Fitting a helical minibinder to a plasmid mobilization protein

A long helical surface that mixes nonpolar side chains with charged ones poses a problem of fit: a binder must cover the greasy patches while leaving polar groups a partner or access to water. Here that surface belongs to a plasmid mobilization protein from Cyclobacteriaceae, and the binder is an 87-residue minibinder with two helices.

The target sequence, possibly one domain of the protein: MSNRSTQEYTRRFTLRLTDKEYKYLEKLLQKNTYCQNLSELIRDMIFRKKITINTYDASLHEVKLQLAKIRNELQAIGVNINQITRHFHTAMDSESRLAYAEKIVPHYRKVEDKIQELFTILSQLSRRWSQK

The starting binder: DDFEELLDEIEEIIEEIVEEFEELLDVIEEAIEEIEASDEASEKEEIAEKLKEFKEWFKGPFMILIPAAYLLLFLLKKLYKIFKKNN

In silico complex, binder last:
């Protein structure tokens, strides 16, 4: 008997992926020597990582606050990026255009930081709710 | 409810940022070309390297991070619906 129990995979859900998402997951699957299909890979990504989940009542409120902060920060970054692009296109001299282009650098690093924070939070919640 | 709305809002903002970055690639490439064509190319080498760093980040790490984030947002929304049903 190769499985742990007959009830281990008793629940099903369905998701749709963009072509980019699907191709990314297939590349990961081909590099992975332990997973034979996307379902196994996705379960590994969700459940094999060590994720600490706080108590869901109090921490859900705190997570909502953290997510709202991330949303607001990402939105502000998007506004700033748009303004930089418009200033670049309206600048009349090379020095001004380069100055605006350089201002993009700290913003893309901030986006990466916020997405990493989002990934951490979502992974923590995913593990917490799957254990309940 | 407000949790699912918050996740949907975050996803939408990320999609908008991805679109903004795709438009920025042209801006960044144009700026790099301006530096390399100028008499001051060696003096502005640090700026050019920073802009090339953004370009390489967008093509590599960012392309991996975004699909992973979309997948987790989608899975979390589904798990939240199951959690809400059971409570």

All structures and binding effects here come from computation, not measurement. Each design is compared with the parent sequence, the best one so far. Target residues are labelled as such, and all others belong to the binder.

I28V+I47F+Y70D is predicted to weaken binding greatly. Ile28 lies against target Ile104, whereas Val28 only grazes target Ile81. Position 47 leaves target Glu102 for target Ile84, Thr85, Phe88 and Ala101, and position 70 has no lasting contact either way. The binder sits differently, perhaps to accommodate the new ring.

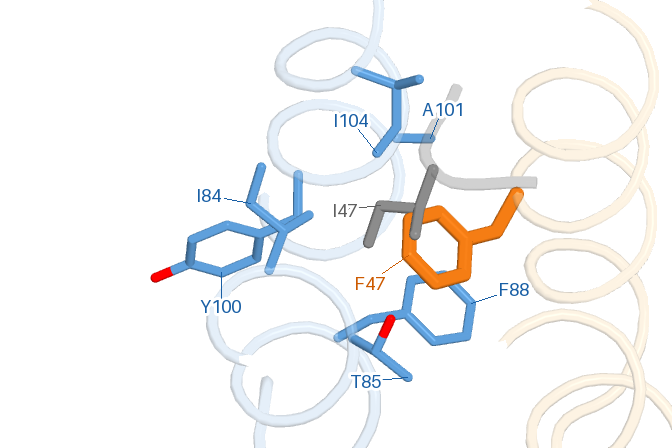
I47F is shown near target Ile84, Thr85, Phe88 and Ala101, with the old side chain gray, the new one orange and target residues blue. Each close-up shows one of several predicted models, with close polar atoms joined by dashes; a bond that most other predictions lack is treated as absent in the text.

Y70H+L73V+L75T leaves predicted binding about the same, so the parent sequence stays. Position 70 still has no steady partner, position 73 still brushes target Leu122, and Thr75 just reaches target Ser126. Such marginal involvement probably explains the tolerance.

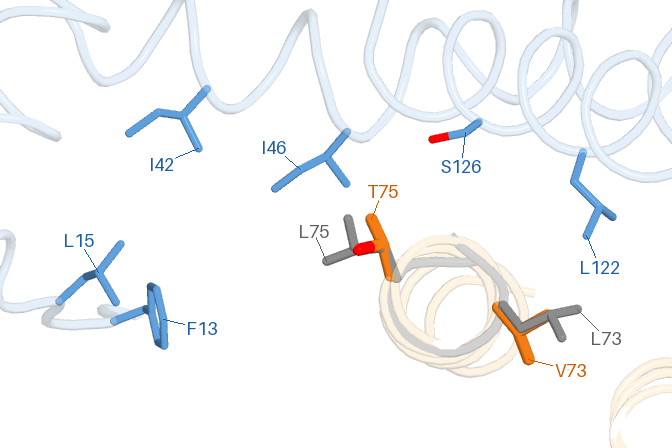
L75T and L73V are shown with target residues including Leu122 and Ser126.

I13L+L76I+L79F is predicted to improve binding and becomes the parent sequence. Leu13 keeps the contacts with target Arg71, Leu74 and Gln75. Ile76 retains target Leu122 but trades target Leu125 and Trp129 for Ser126, while Phe79 gives up that serine and keeps the tryptophan. Better shape matching is plausible, though no single replacement can take the credit.

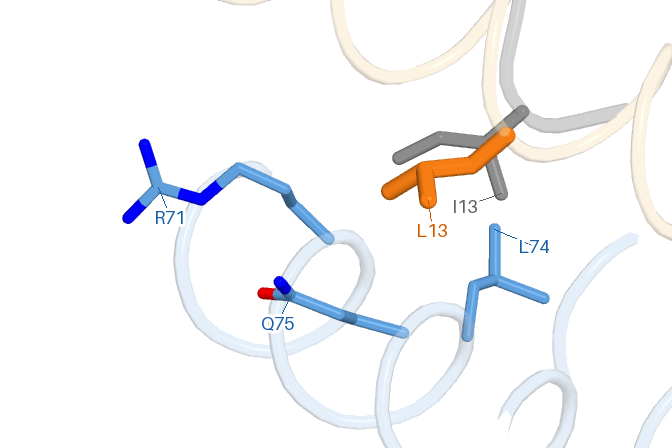
I13L is shown beside target Arg71, Leu74 and Gln75.

L6D+I14L+E20V is computed to be strongly unfavorable. Leu6 nestles among target Lys64, Leu67, Ala68 and Arg71; Asp6 forms a salt bridge to the lysine but loses the other three as the binder docks differently. Val20 cannot keep the hydrogen bond from Glu20 to target Asn82, and position 14 remains peripheral. Either loss could be costly.

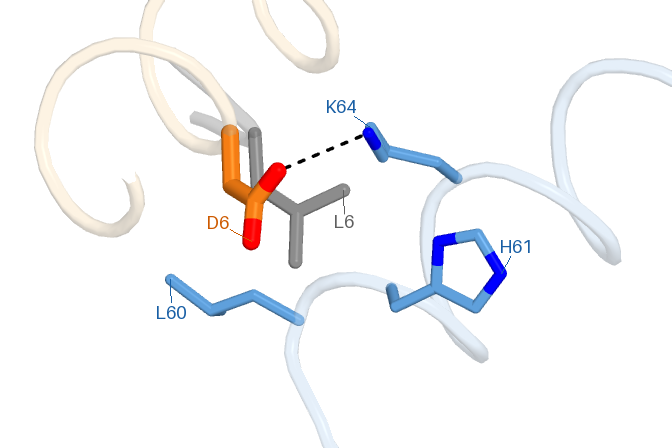
L6D is shown with target Leu60, His61 and Lys64.

With V27L+A31V+F83H, the design is predicted to bind far more weakly. Position 27 moves from target Phe88 to target Ile84, Thr85 and Ile104, while Val31 presses on target Phe88 and Ala101 where alanine made little contact. Position 83 exchanges target Tyr56 for Trp129. The added bulk may displace the first helix, since distant Phe3 loses target Lys64 and Leu67.

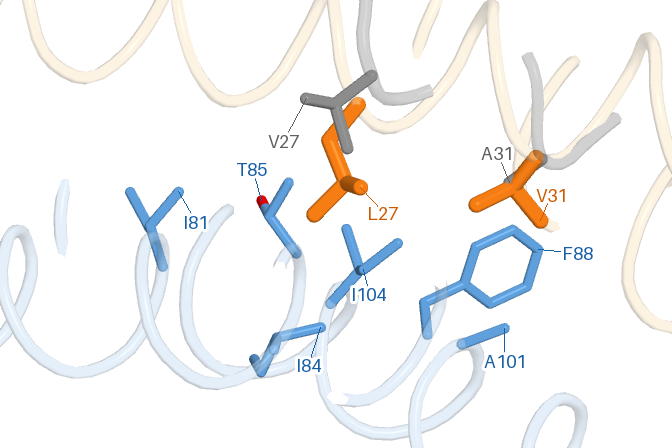
V27L and A31V are shown among target Ile84, Thr85, Phe88, Ala101 and Ile104.

F3N+E53I is predicted to impair binding severely. Phe3 spans target Leu60, Lys64, Leu67, Leu125 and Trp129, whereas Asn3 only hydrogen-bonds to target Asp57 in a rearranged complex. Ile53 loses the salt bridge to target Arg109. Removing the ring from its largely nonpolar cluster seems the likelier cause.

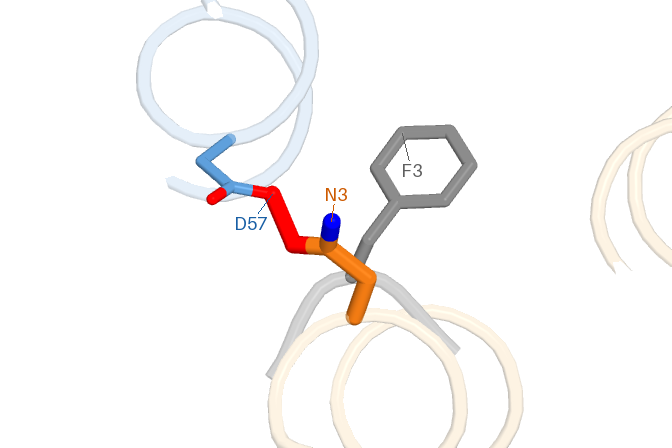
F3N is shown with target Asp57.

I35V+L51N+E53A is computed to be roughly neutral and is not kept. Val35 retains target Leu98 and adds target Ser94. Position 51 leaves target Ala101 and hydrogen-bonds to the backbone of target Leu98. Ala53 also gives up the salt bridge to target Arg109, which suggests that this pairing is dispensable.

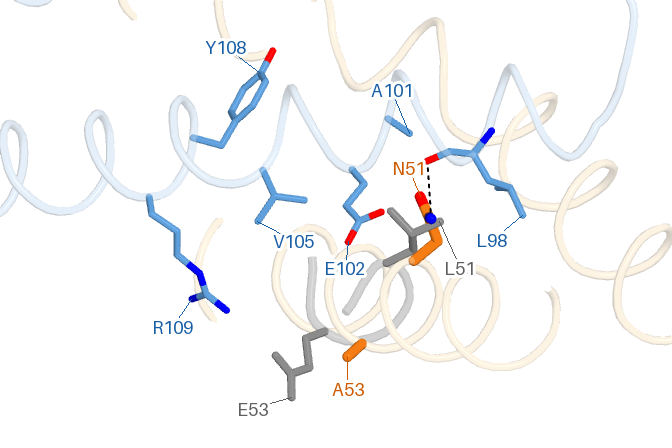
L51N and E53A are shown with target Leu98, Ala101 and Arg109.

E30D+A68S makes little difference to predicted binding, and the parent sequence stands. The shorter Asp30 no longer reaches target Phe88, while Ser68 rests on target Phe119 as alanine does. The first contact appears expendable, and serine is probably small enough to preserve the second.

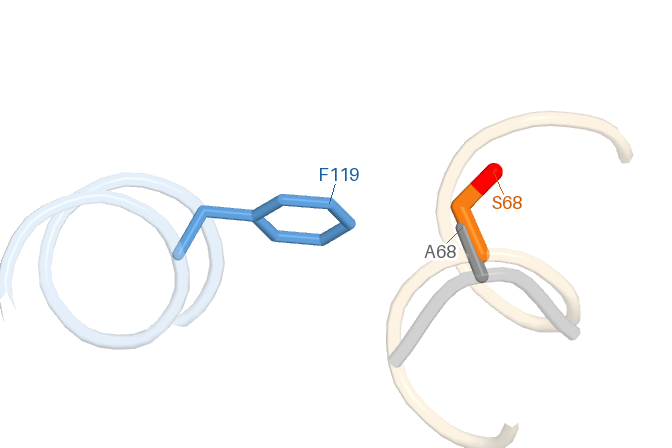
A68S is shown beside target Phe119.

For E20D+E34D+K50Q, predicted binding is essentially unchanged, and nothing carries forward. Asp20 preserves the contact with target Ile81 and the hydrogen bond to target Asn82. Asp34 loses the salt bridge to target Arg97, and Gln50 swaps one with target Glu102 for contact with target Val105. Water competes for such charges, which may explain the small effect.

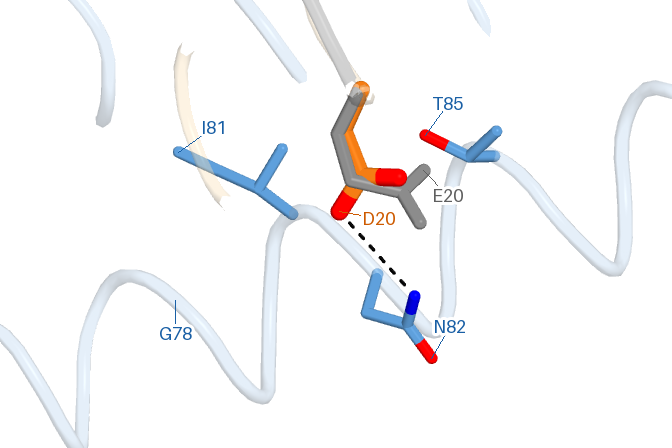
E20D is shown with target Gly78, Ile81, Asn82 and Thr85.

F21Y+F79Q is predicted to strengthen binding, and both replacements join the parent sequence. Tyr21 keeps the ring's contacts with target Ile81, Tyr108 and Val111 and adds a hydrogen bond to the backbone of target Tyr108. Gln79 still lies against target Trp129 but also hydrogen-bonds to target Ser126 and Ser130, including the former's backbone. Both add polar partners without sacrificing packing, so either could account for the gain, which comes despite Lys50 and Glu53 losing their salt bridges.

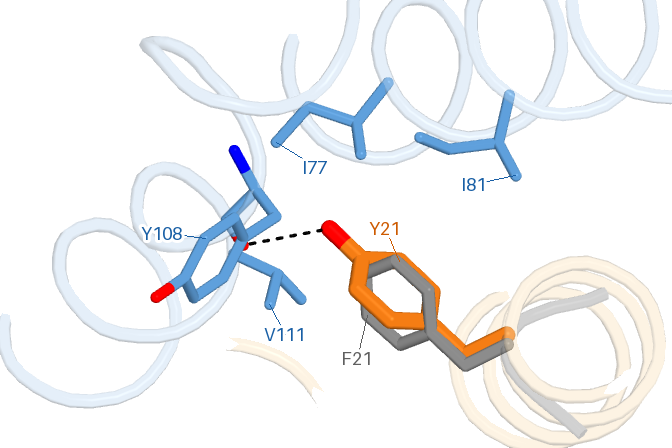
F21Y is shown among target Ile77, Ile81, Tyr108 and Val111.

E23I+A31I+A69L is computed to be highly unfavorable. Position 23 loses target Thr85. Ile31 engages target Phe88 and Ile104 where alanine only skims the surface, and Leu69 adds target Leu118 to the existing contact with target Phe119. The binder shifts, and Asp2 and Phe3 lose target Lys64, suggesting that the larger side chains act as wedges.

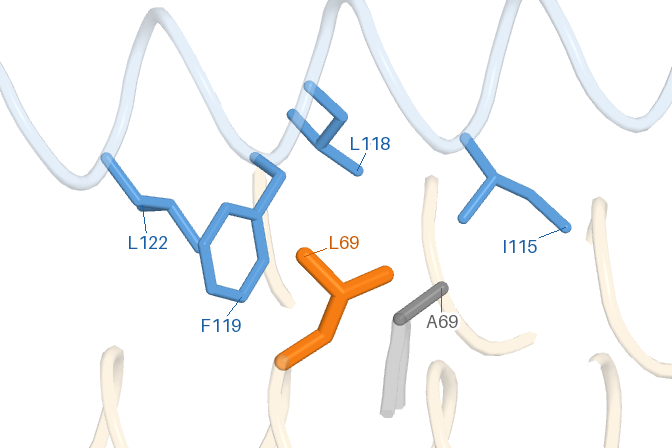
A69L is shown with target Ile115, Leu118, Phe119 and Leu122.

The design carrying I28M+I47R+A69L is predicted to bind much more weakly. Position 28 moves from target Ala101 to Phe88, and position 69 from target Phe119 to Leu74 and Ile115. Arg47 loses isoleucine's contact with target Glu102, despite the opposite charges. The displacement also takes Phe3 off target Leu125 and Trp129, a plausible part of the cost.

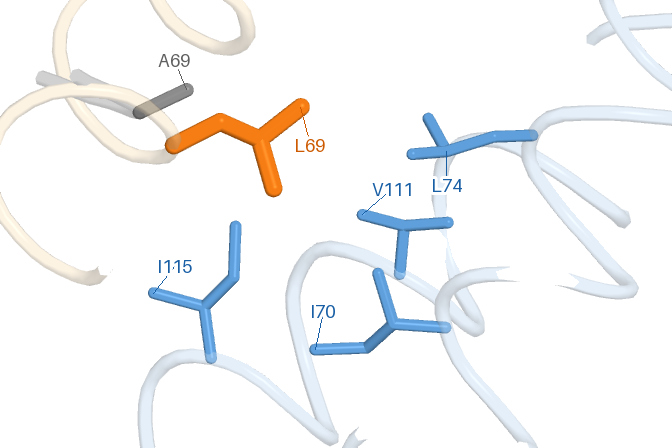
A69L is shown near target Ile70, Leu74, Val111 and Ile115.

I47R+A69L is predicted to weaken binding sharply, so the penalty does not require Met28. Again the binder slips, Arg47 finds no steady partner, and Leu69 leaves target Phe119 for Leu74 and Ile115. A69L is common to these three designs, making crowding there a reasonable suspect, although it is never tested alone.

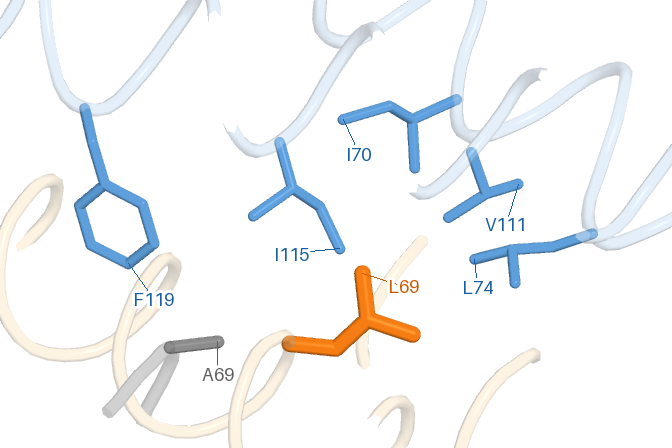
A69L is shown with target Leu74, Ile115 and Phe119.

D2N+F3L+F62I is predicted to impair binding greatly. Neutral Asn2 loses the salt bridge to target Lys64, and Leu3 keeps only target Lys64 and Trp129 from the cluster around Phe3. Position 62 slides from target Val111 to Tyr108 as the binder moves. Nonpolar character alone may be insufficient at position 3, though the other replacements could contribute.

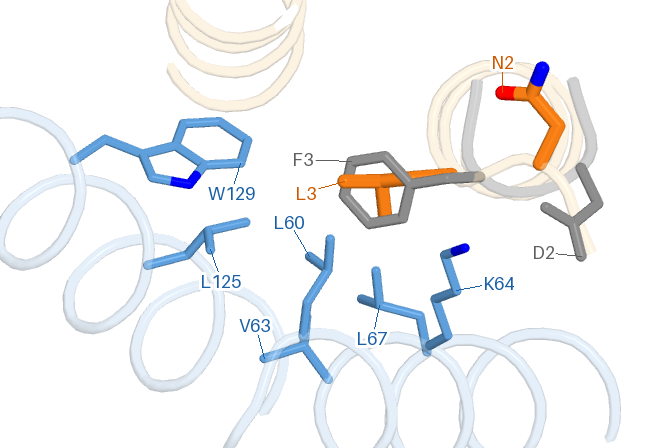
F3L and D2N are shown with target Leu60, Lys64, Leu67, Leu125 and Trp129.

F62Q+F83W is computed to be unfavorable. Polar Gln62 loses the contact with target Val111, while Trp83 keeps target Tyr56 and Trp129 and adds target Leu60. The binder shifts and Tyr21 leaves target Ile81, so the larger ring apparently fails to offset the packing lost elsewhere.

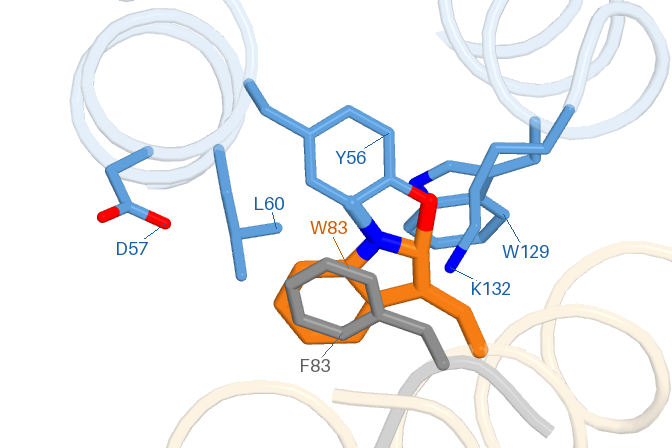
F83W is shown beside target Tyr56, Leu60 and Trp129.

With L6I+E20T+V27I, the binder is predicted to bind far more weakly. Ile6 trades target Ala68 and Arg71 for Leu60 and Val63. Thr20 meets target Val111 instead of hydrogen-bonding to target Asn82, and Ile27 adds target Ala101 and Ile104. Phe3 again loses target Lys64 and Leu67, suggesting that the first helix has slid out of its favored alignment.

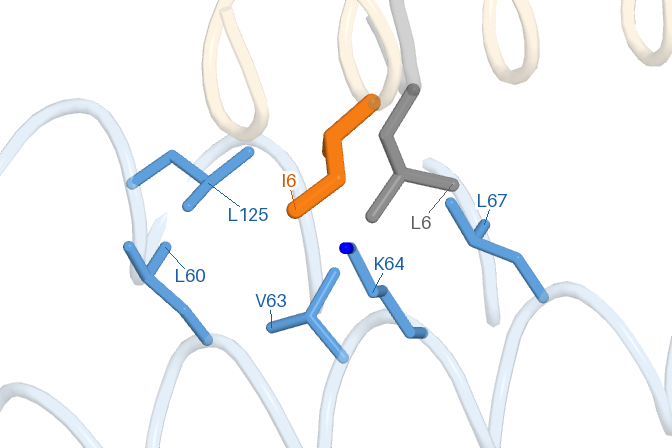
L6I is shown with target Leu60, Val63, Lys64 and Leu67.

The best design overall carries I13L+F21Y+L76I+L79Q relative to the start. It is predicted to bind more tightly than the starting binder, and its interface is modelled with confidence.

Its sequence: DDFEELLDEIEELIEEIVEEYEELLDVIEEAIEEIEASDEASEKEEIAEKLKEFKEWFKGPFMILIPAAYLLLFLIKKQYKIFKKNN

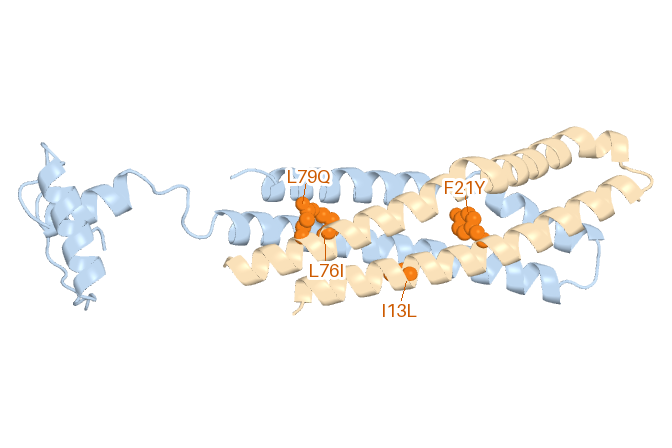
The whole final complex is shown with the target pale blue, the binder pale orange and side chains that differ from the start as orange spheres.

The predictions favor a long nonpolar face: Phe3 in the cluster around target Leu60, Leu67 and Trp129, leucines at 6 and 13 beside target Arg71, Phe62 on target Val111, and Ile76 on target Leu122. They also favor side chains that both pack and hydrogen-bond, namely Glu or Asp at 20 for target Asn82, Tyr21 for the backbone of target Tyr108, and Gln79 for target Ser126 and Ser130. The salt bridges from positions 34, 50 and 53 appear negotiable. Because the replacements come in groups, each preference is an inference, but the predictions argue against shrinking Phe3, making positions 3, 6 or 62 polar, or adding bulk at 27, 31, 47 and 69, where larger side chains accompany a displaced binder.